A proline sits beside a tyrosine in a loop of the target, a tail fibers protein, at a site that also takes in strands and a short stretch of helix. The binder is a nanobody (VHH). All structures and binding effects described here are computed predictions, and none has been measured.

Target sequence: MAIVKVKFKRLKVNACFTLSMVNGTMALKTSKNTYKILGPYGVTKSSEIAIDEKTLVWADTFQVKRWWKW

Starting binder: DVQLVESGGGLVQPGGSLRLSCAASGFIEGIYLMGWFRQAPGKEREFIGSISTIFGIPFYAVSEKGRFTISRDNSKNTLYLQMNSLRPEDTAVYYCAALVSEKVESYSYWGQGTLVTVSS

Predicted complex (target, then binder):
């Protein structure tokens, strides 16, 4: 298990990630170009937040799609 | 499924310290958050704080005023709550809980609780 910096599009849907390792704001990928904030009680009923698919984010390697497993 | 088992509760004098443990087992790879809660007699369950299992980033309830520290041992999948400067009003059953990838709206798995009594 290792933390890597990857493009948002590389994450699985429902992946947990952060935009900053400094302040630790956590988020959950909800679609190819949206996410929600993951708060201390979980994801609240709120609007999804838009994000560019190429935005670099931090995630665990388990959260990254595995293309090479054809 | 996830199983959570708290330990470390007991009787302590005011001003004392205690360290609670929560051992997680089962499908631990699906856990996104682990949290500590407590419930005093006749009161609603109160959130103490949580930690992300992936990033190790803690969140604390504002009411804790820096007396409590949440940490995790990745090698043992164990969550800790270090409680310092304990007061009689900290007397409660303390619960460990897990929020998992299958249901991110709330904590789905709970331990049995461990009793902490702060009294002379």
């Amino acid at each position: 298990m290792a933390i890597v910096k990857v493009k948002f599009k590389r994450l699985k849907v429902n992946a947990c990630f952060t935009l900053s390792m400094v302040n630790g704001t956590m988020a959950l990928k909800t679609s190819k170009n949206t996410y929600k904030i993951l708060g201390p009680y979980g994801v609240t009923k709120s609007s999804e937040i838009a994000i560019d698919e190429k935005t670099l984010v931090w995630a665990d390697t388990f959260q990254v799609k595995r293309w090479w497993k054809w | 499924d996830v199983q959570l088992v708290e330990s470390g509760g007991g009787l302590v004098q005011p001003g004392g310290s205690l360290r609670l443990s929560c051992a997680a087992s089962g499908f631990i790879e699906g856990i996104y958050l682990m949290g500590w809660f407590r419930q005093a007699p006749g009161k609603e369950r109160e959130f103490i704080g949580s930690i992300s299992t992936i990033f190790g980033i803690p969140f604390y309830a504002v009411s804790e005023k820096g007396r409590f520290t949440i940490s995790r041992d990745n090698s043992k999948n164990t969550l800790y709550l270090q409680m310092n400067s304990l007061r009689p009003e900290d007397t409660a059953v303390y619960y460990c809980a897990a929020l998992v990838s299958e249901k991110v709206e709330s904590y789905s798995y709970w331990g049995q609780g461990t009793l902490v009594t702060v009294s002379s």

Numbering runs sequentially along each chain, not by an antibody scheme. The proline and tyrosine are the target's P40 and Y41. Each variant makes one swap in the running best, initially the starting binder, and is compared with it.

Q: Does Y32W make the nanobody bind the target better?

A: No, predicted binding stays about the same, so the swap is not kept. In CDR1, the binder's Y32 rests against target C16 and L28 and hydrogen-bonds to target Q63 and the N14 backbone. Tryptophan keeps the packing but loses the hydrogen bonds, and binder V104 loses touch with target L28. The larger ring may make up for these losses.

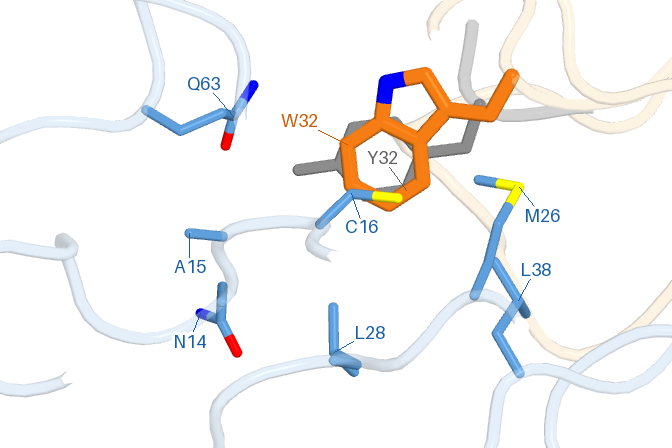
Y32W, with the old side chain in gray, the new one in orange, and target residues including N14, C16, L28 and Q63 in blue. Each close-up shows one of several predicted models, with close polar atoms joined by dashes; the text goes by what most predictions agree on, which may be fewer bonds.

Q: Could S101Y give the binder a tighter hold on the target?

A: No, the modelled hold stays similar, and serine remains. Neither serine nor tyrosine makes a lasting target contact from this CDR3 position, so the added ring seems to have nothing to grip.

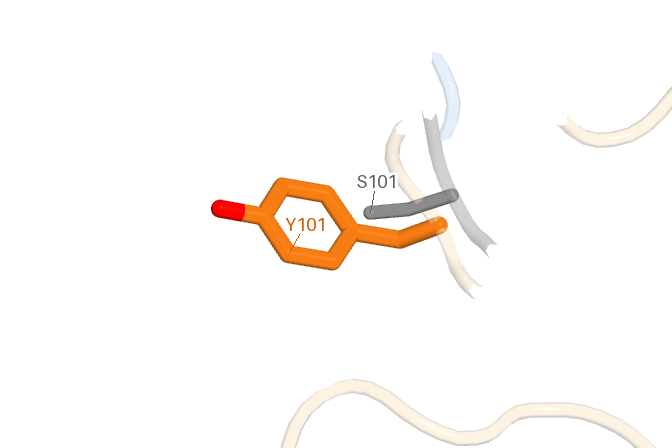
S101Y, with no target residue near enough to be drawn.

Q: Would V104Q be a gain or a loss for binding?

A: A predicted loss, so valine stays. The binder's V104, in CDR3, lies against target L28 and V43 and shares a backbone-to-backbone hydrogen bond with V43. The glutamine variant cannot be placed reliably, leaving its contacts unknown. A longer, polar side chain is probably a poor match for these hydrocarbon neighbours.

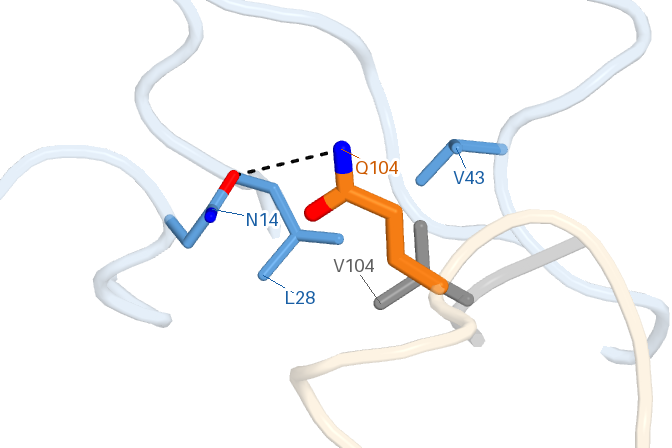
V104Q beside target N14, L28 and V43.

Q: Is the L33H variant worth pursuing for binding?

A: No, it is predicted to bind far worse and is dropped. The binder's L33, in CDR1, nestles among target M26, L38 and P40, all nonpolar. With histidine, no dependable arrangement of the complex emerges. Burying its polar ring nitrogens among those side chains is likely to be costly.

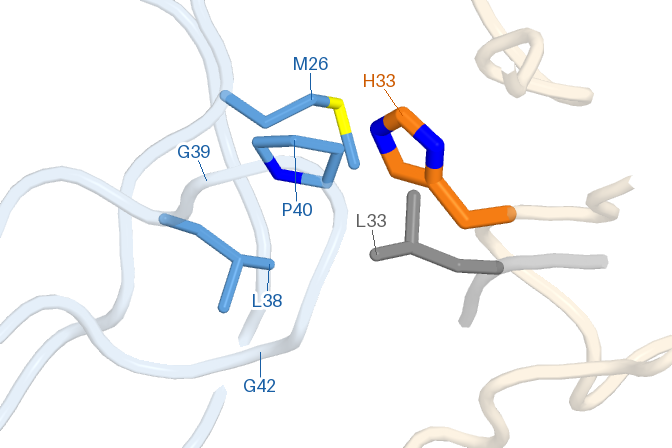
L33H with target residues including M26, L38 and P40.

Q: Does L99M improve binding to the target?

A: No, computed binding gets worse, and leucine is retained. The binder's L99, in CDR3, only grazes target L38, Y41 and G42, and the methionine variant's placement is uncertain. Such light contacts do not explain the loss, though branched leucine may support the loop better than flexible methionine.

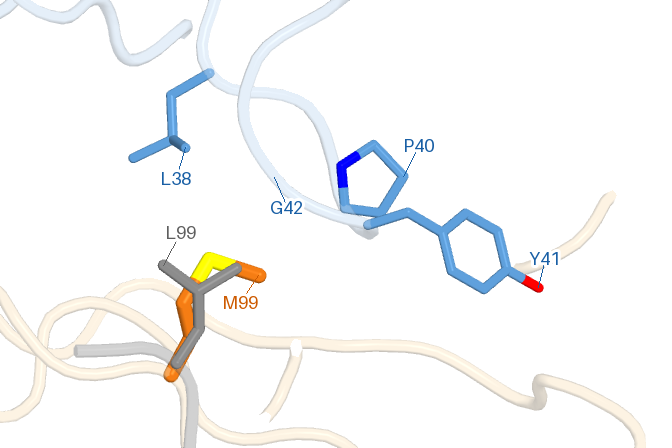
L99M near target L38, P40, Y41 and G42.

Q: Could S52T tighten the binder's hold?

A: No, the predicted hold is similar, and the running best is unchanged. The binder's S52, in CDR2, touches target M26, and threonine does the same. Its extra methyl group appears to fit without reaching anything new.

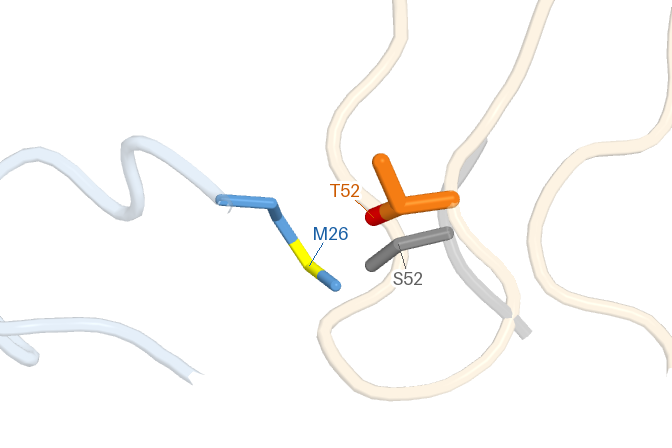
S52T next to target M26.

Q: Would I57F count as a gain or a loss for binding?

A: A predicted gain, and this variant becomes the running best. The binder's I57, in CDR2, contacts only target G24. Phenylalanine keeps that contact and also reaches target T18, M21 and M26. Flexible methionine side chains settle well against aromatic rings, so broader coverage of this patch plausibly explains the gain.

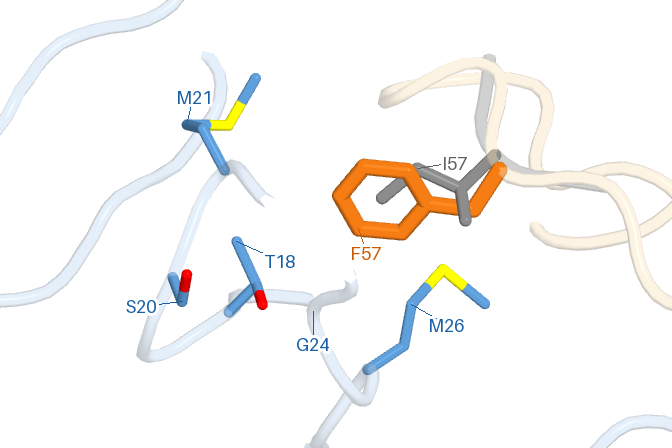
I57F with target T18, S20, M21, G24 and M26.

Q: Is Y32M worth pursuing for binding?

A: No, it is expected to bind worse, so tyrosine stays. In the running best, binder Y32 meets target C16, L28 and L38 and hydrogen-bonds to the N14 backbone. Methionine keeps only C16 and L28, while binder L33 loses target M26. Since tryptophan is tolerated without the hydrogen bond, the missing aromatic ring is the likelier cause.

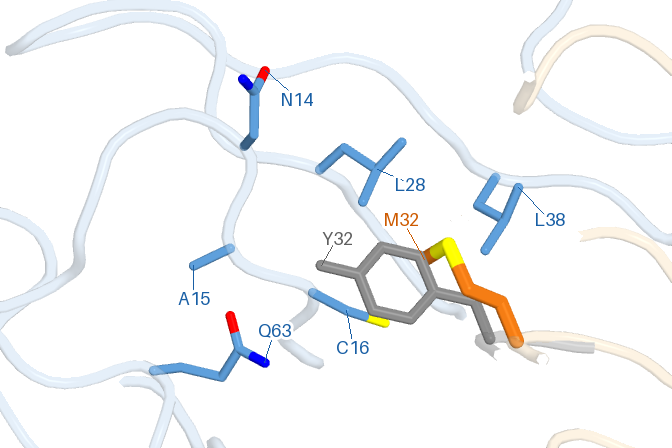
Y32M among target residues including N14, C16, L28 and L38.

Q: Does Y107H make the binder bind better?

A: No, predicted binding is far worse, and the swap is discarded. The binder's Y107, in CDR3, leans on target P40 and Y41 and hydrogen-bonds to the P40 backbone. The histidine variant has no trustworthy bound position. Its smaller, more polar ring probably cannot both cover that pair and reach the backbone as tyrosine does.

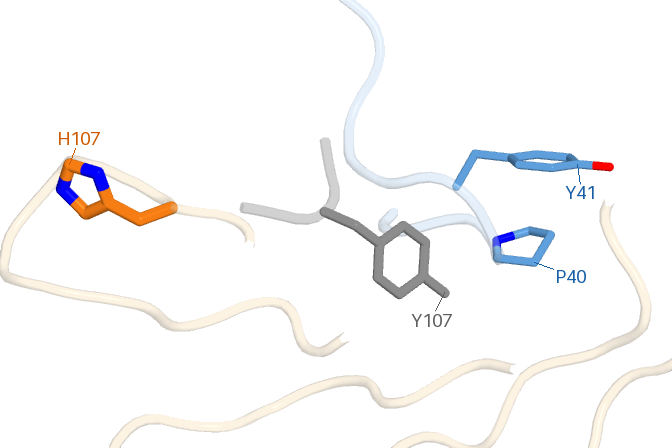
Y107H, laid onto the earlier design's pose, beside target P40 and Y41.

Q: Could F55Y give a tighter hold on the target?

A: No, the modelled hold is looser, so phenylalanine remains. The binder's F55, in CDR2, occupies a pocket formed by target I3, C16, F17, T18, M21, M26, W58 and A59. Tyrosine instead lies against target M21, V22, G24 and M26, hydrogen-bonding to the V22 backbone.

Other contacts shift too. Binder E29 gains target F62 and binder I54 gains target I3 and M26, but binder L33 loses target M26 and binder F57 loses target T18 and G24. The largely nonpolar pocket apparently cannot accommodate the hydroxyl, and the new hydrogen bond does not seem to repay the ring's displacement.

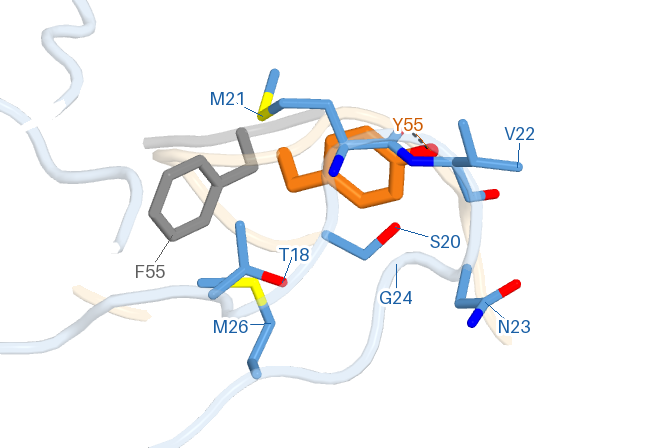
F55Y with target residues including M21, V22, G24 and M26.

Q: Would Y32H be a gain or a loss at this interface?

A: A computed loss, and it is not carried forward. Histidine preserves this CDR1 position's hydrogen bond to the target's N14 backbone and its contacts with C16 and L28, but not with L38. Binder F27 and E29 pick up target F62, and binder I54 picks up target D60, without rescuing the variant. Read alongside tryptophan and methionine, this suggests that a large aromatic surface matters more than the hydrogen bond.

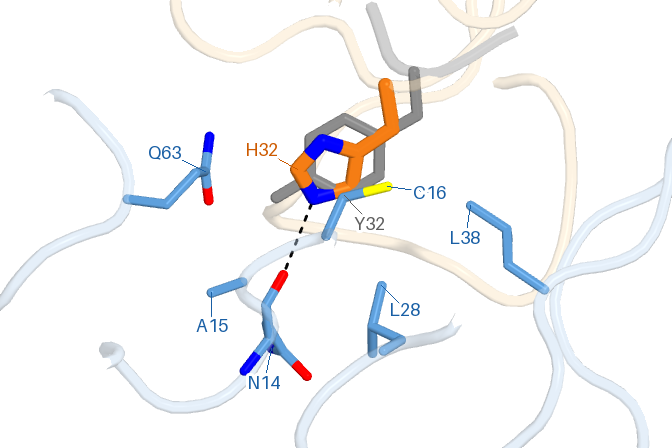
Y32H near target residues including N14, C16, L28 and L38.

Q: Is the S101N variant worth pursuing?

A: Not for binding, which is predicted to be about the same, so serine stays. In the running best, the backbone of binder S101 hydrogen-bonds to target N14, whereas asparagine makes no persistent contact. That bond is also absent in the starting binder and seems to contribute little.

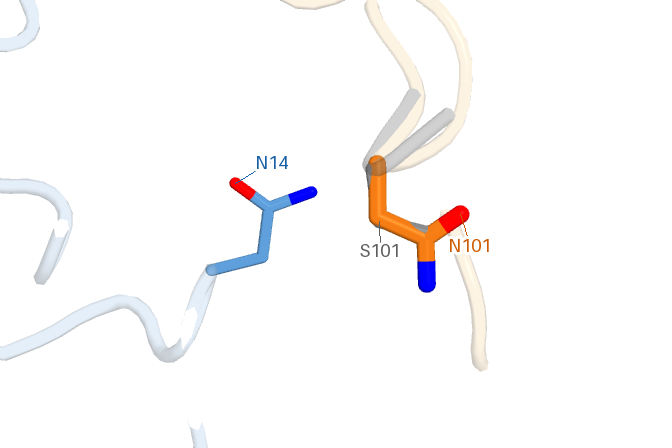
S101N beside target N14.

Q: Does Y32E strengthen binding to the target?

A: No, computed binding is far worse, and tyrosine is kept. The swap removes the binder ring that covers target C16, L28 and L38, along with the hydroxyl available to the N14 backbone. Where the variant would sit is unclear. Glutamate probably adds a second penalty, since its charge would have to shed water to enter a nonpolar patch.

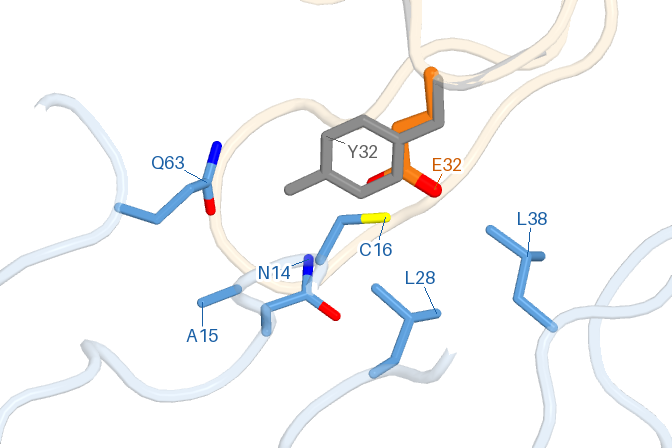
Y32E, laid onto the earlier design's pose, with target residues including N14, C16, L28 and L38.

Q: Could T53R give the binder a firmer hold?

A: Yes, the predicted hold is tighter, and T53R joins I57F in the running best. The binder's T53, in CDR2, has no consistent target contact, while the longer, positively charged arginine forms a salt bridge with target D60. Binder E29 also gains target F62, and binder I54 gains target D60. Those side effects occur with Y32H too, which makes the charge pairing the more convincing explanation.

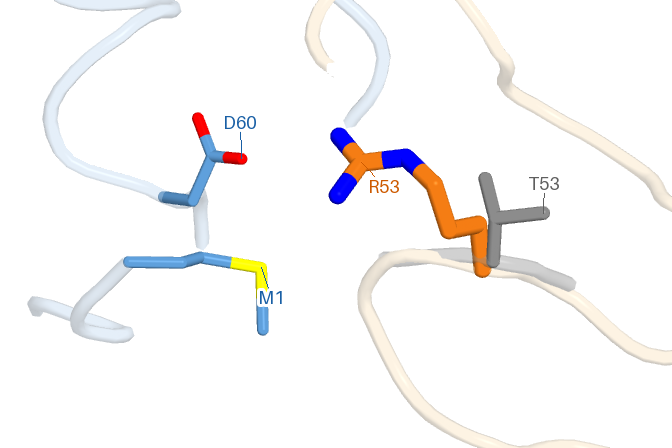
T53R with target M1 and D60.

Q: Would S50T be a gain or a loss for binding to the target?

A: A modelled gain, so it is added to the running best. The binder's S50, in CDR2, only brushes target P40, whereas threonine sits against it. The added methyl group probably fills a small gap beside the proline ring.

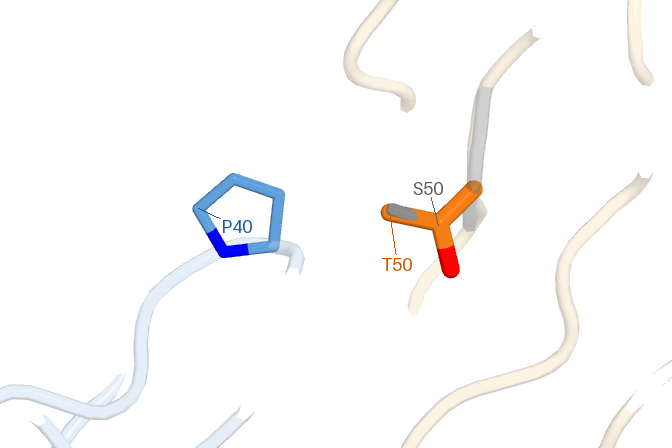
S50T next to target P40.

Q: Is the T50Y variant worth pursuing for binding?

A: No, it is expected to bind far worse, and threonine stays. Binder T50 already meets target P40, and with tyrosine the complex cannot be modelled with confidence. A space that suits threonine better than serine is probably too small for an aromatic ring.

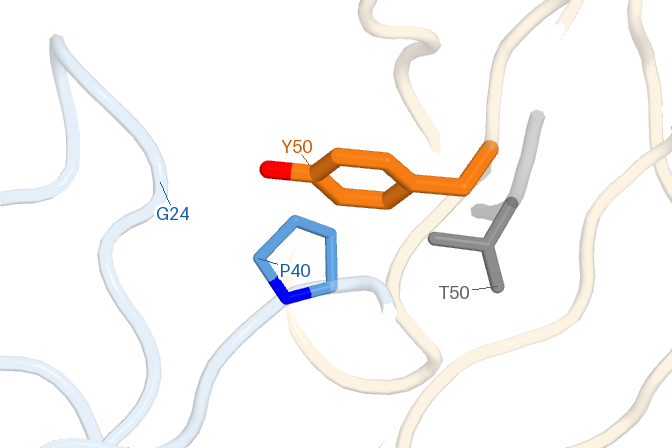
T50Y with target G24 and P40.

The best design overall is I57F/T53R/S50T, which is predicted to bind far better than the starting binder and has a confidently modelled interface.

Final binder: DVQLVESGGGLVQPGGSLRLSCAASGFIEGIYLMGWFRQAPGKEREFIGTISRIFGFPFYAVSEKGRFTISRDNSKNTLYLQMNSLRPEDTAVYYCAALVSEKVESYSYWGQGTLVTVSS

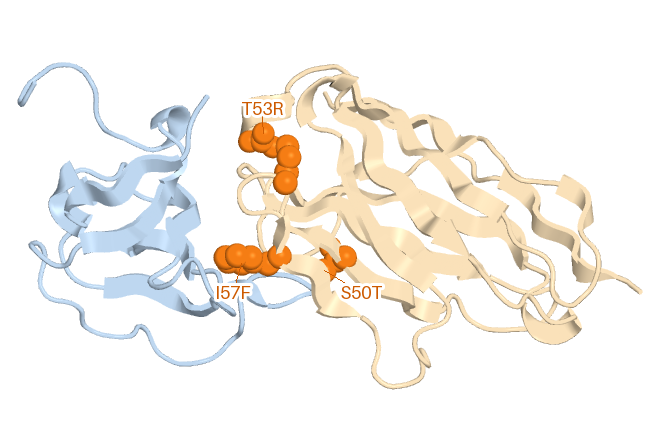
The whole final complex, with the target in pale blue, the binder in pale orange, and the side chains of I57F/T53R/S50T as orange spheres.

For this target, the predictions favor closely fitted nonpolar surfaces with polar contacts alongside. In CDR2, they favor phenylalanine at binder position 55, in the pocket around target F17 and W58, and another at 57, over target M21 and M26. Arginine at binder position 53 pairs with target D60. Binder position 32 wants a large aromatic, tyrosine or tryptophan, against target C16 and L28.

Around the target's P40 and Y41 loop, the preferred binder residues are leucine at 33 and 99, compact threonine at 50, valine at 104 and tyrosine at 107. Binder positions 52 and 101 are indifferent to the swaps tried. The predictions argue against polar replacements for binder L33 or V104, a hydroxyl on F55, methionine at 99, a smaller ring at 32 or 107, a flexible or charged chain at 32, and a bulky ring at 50.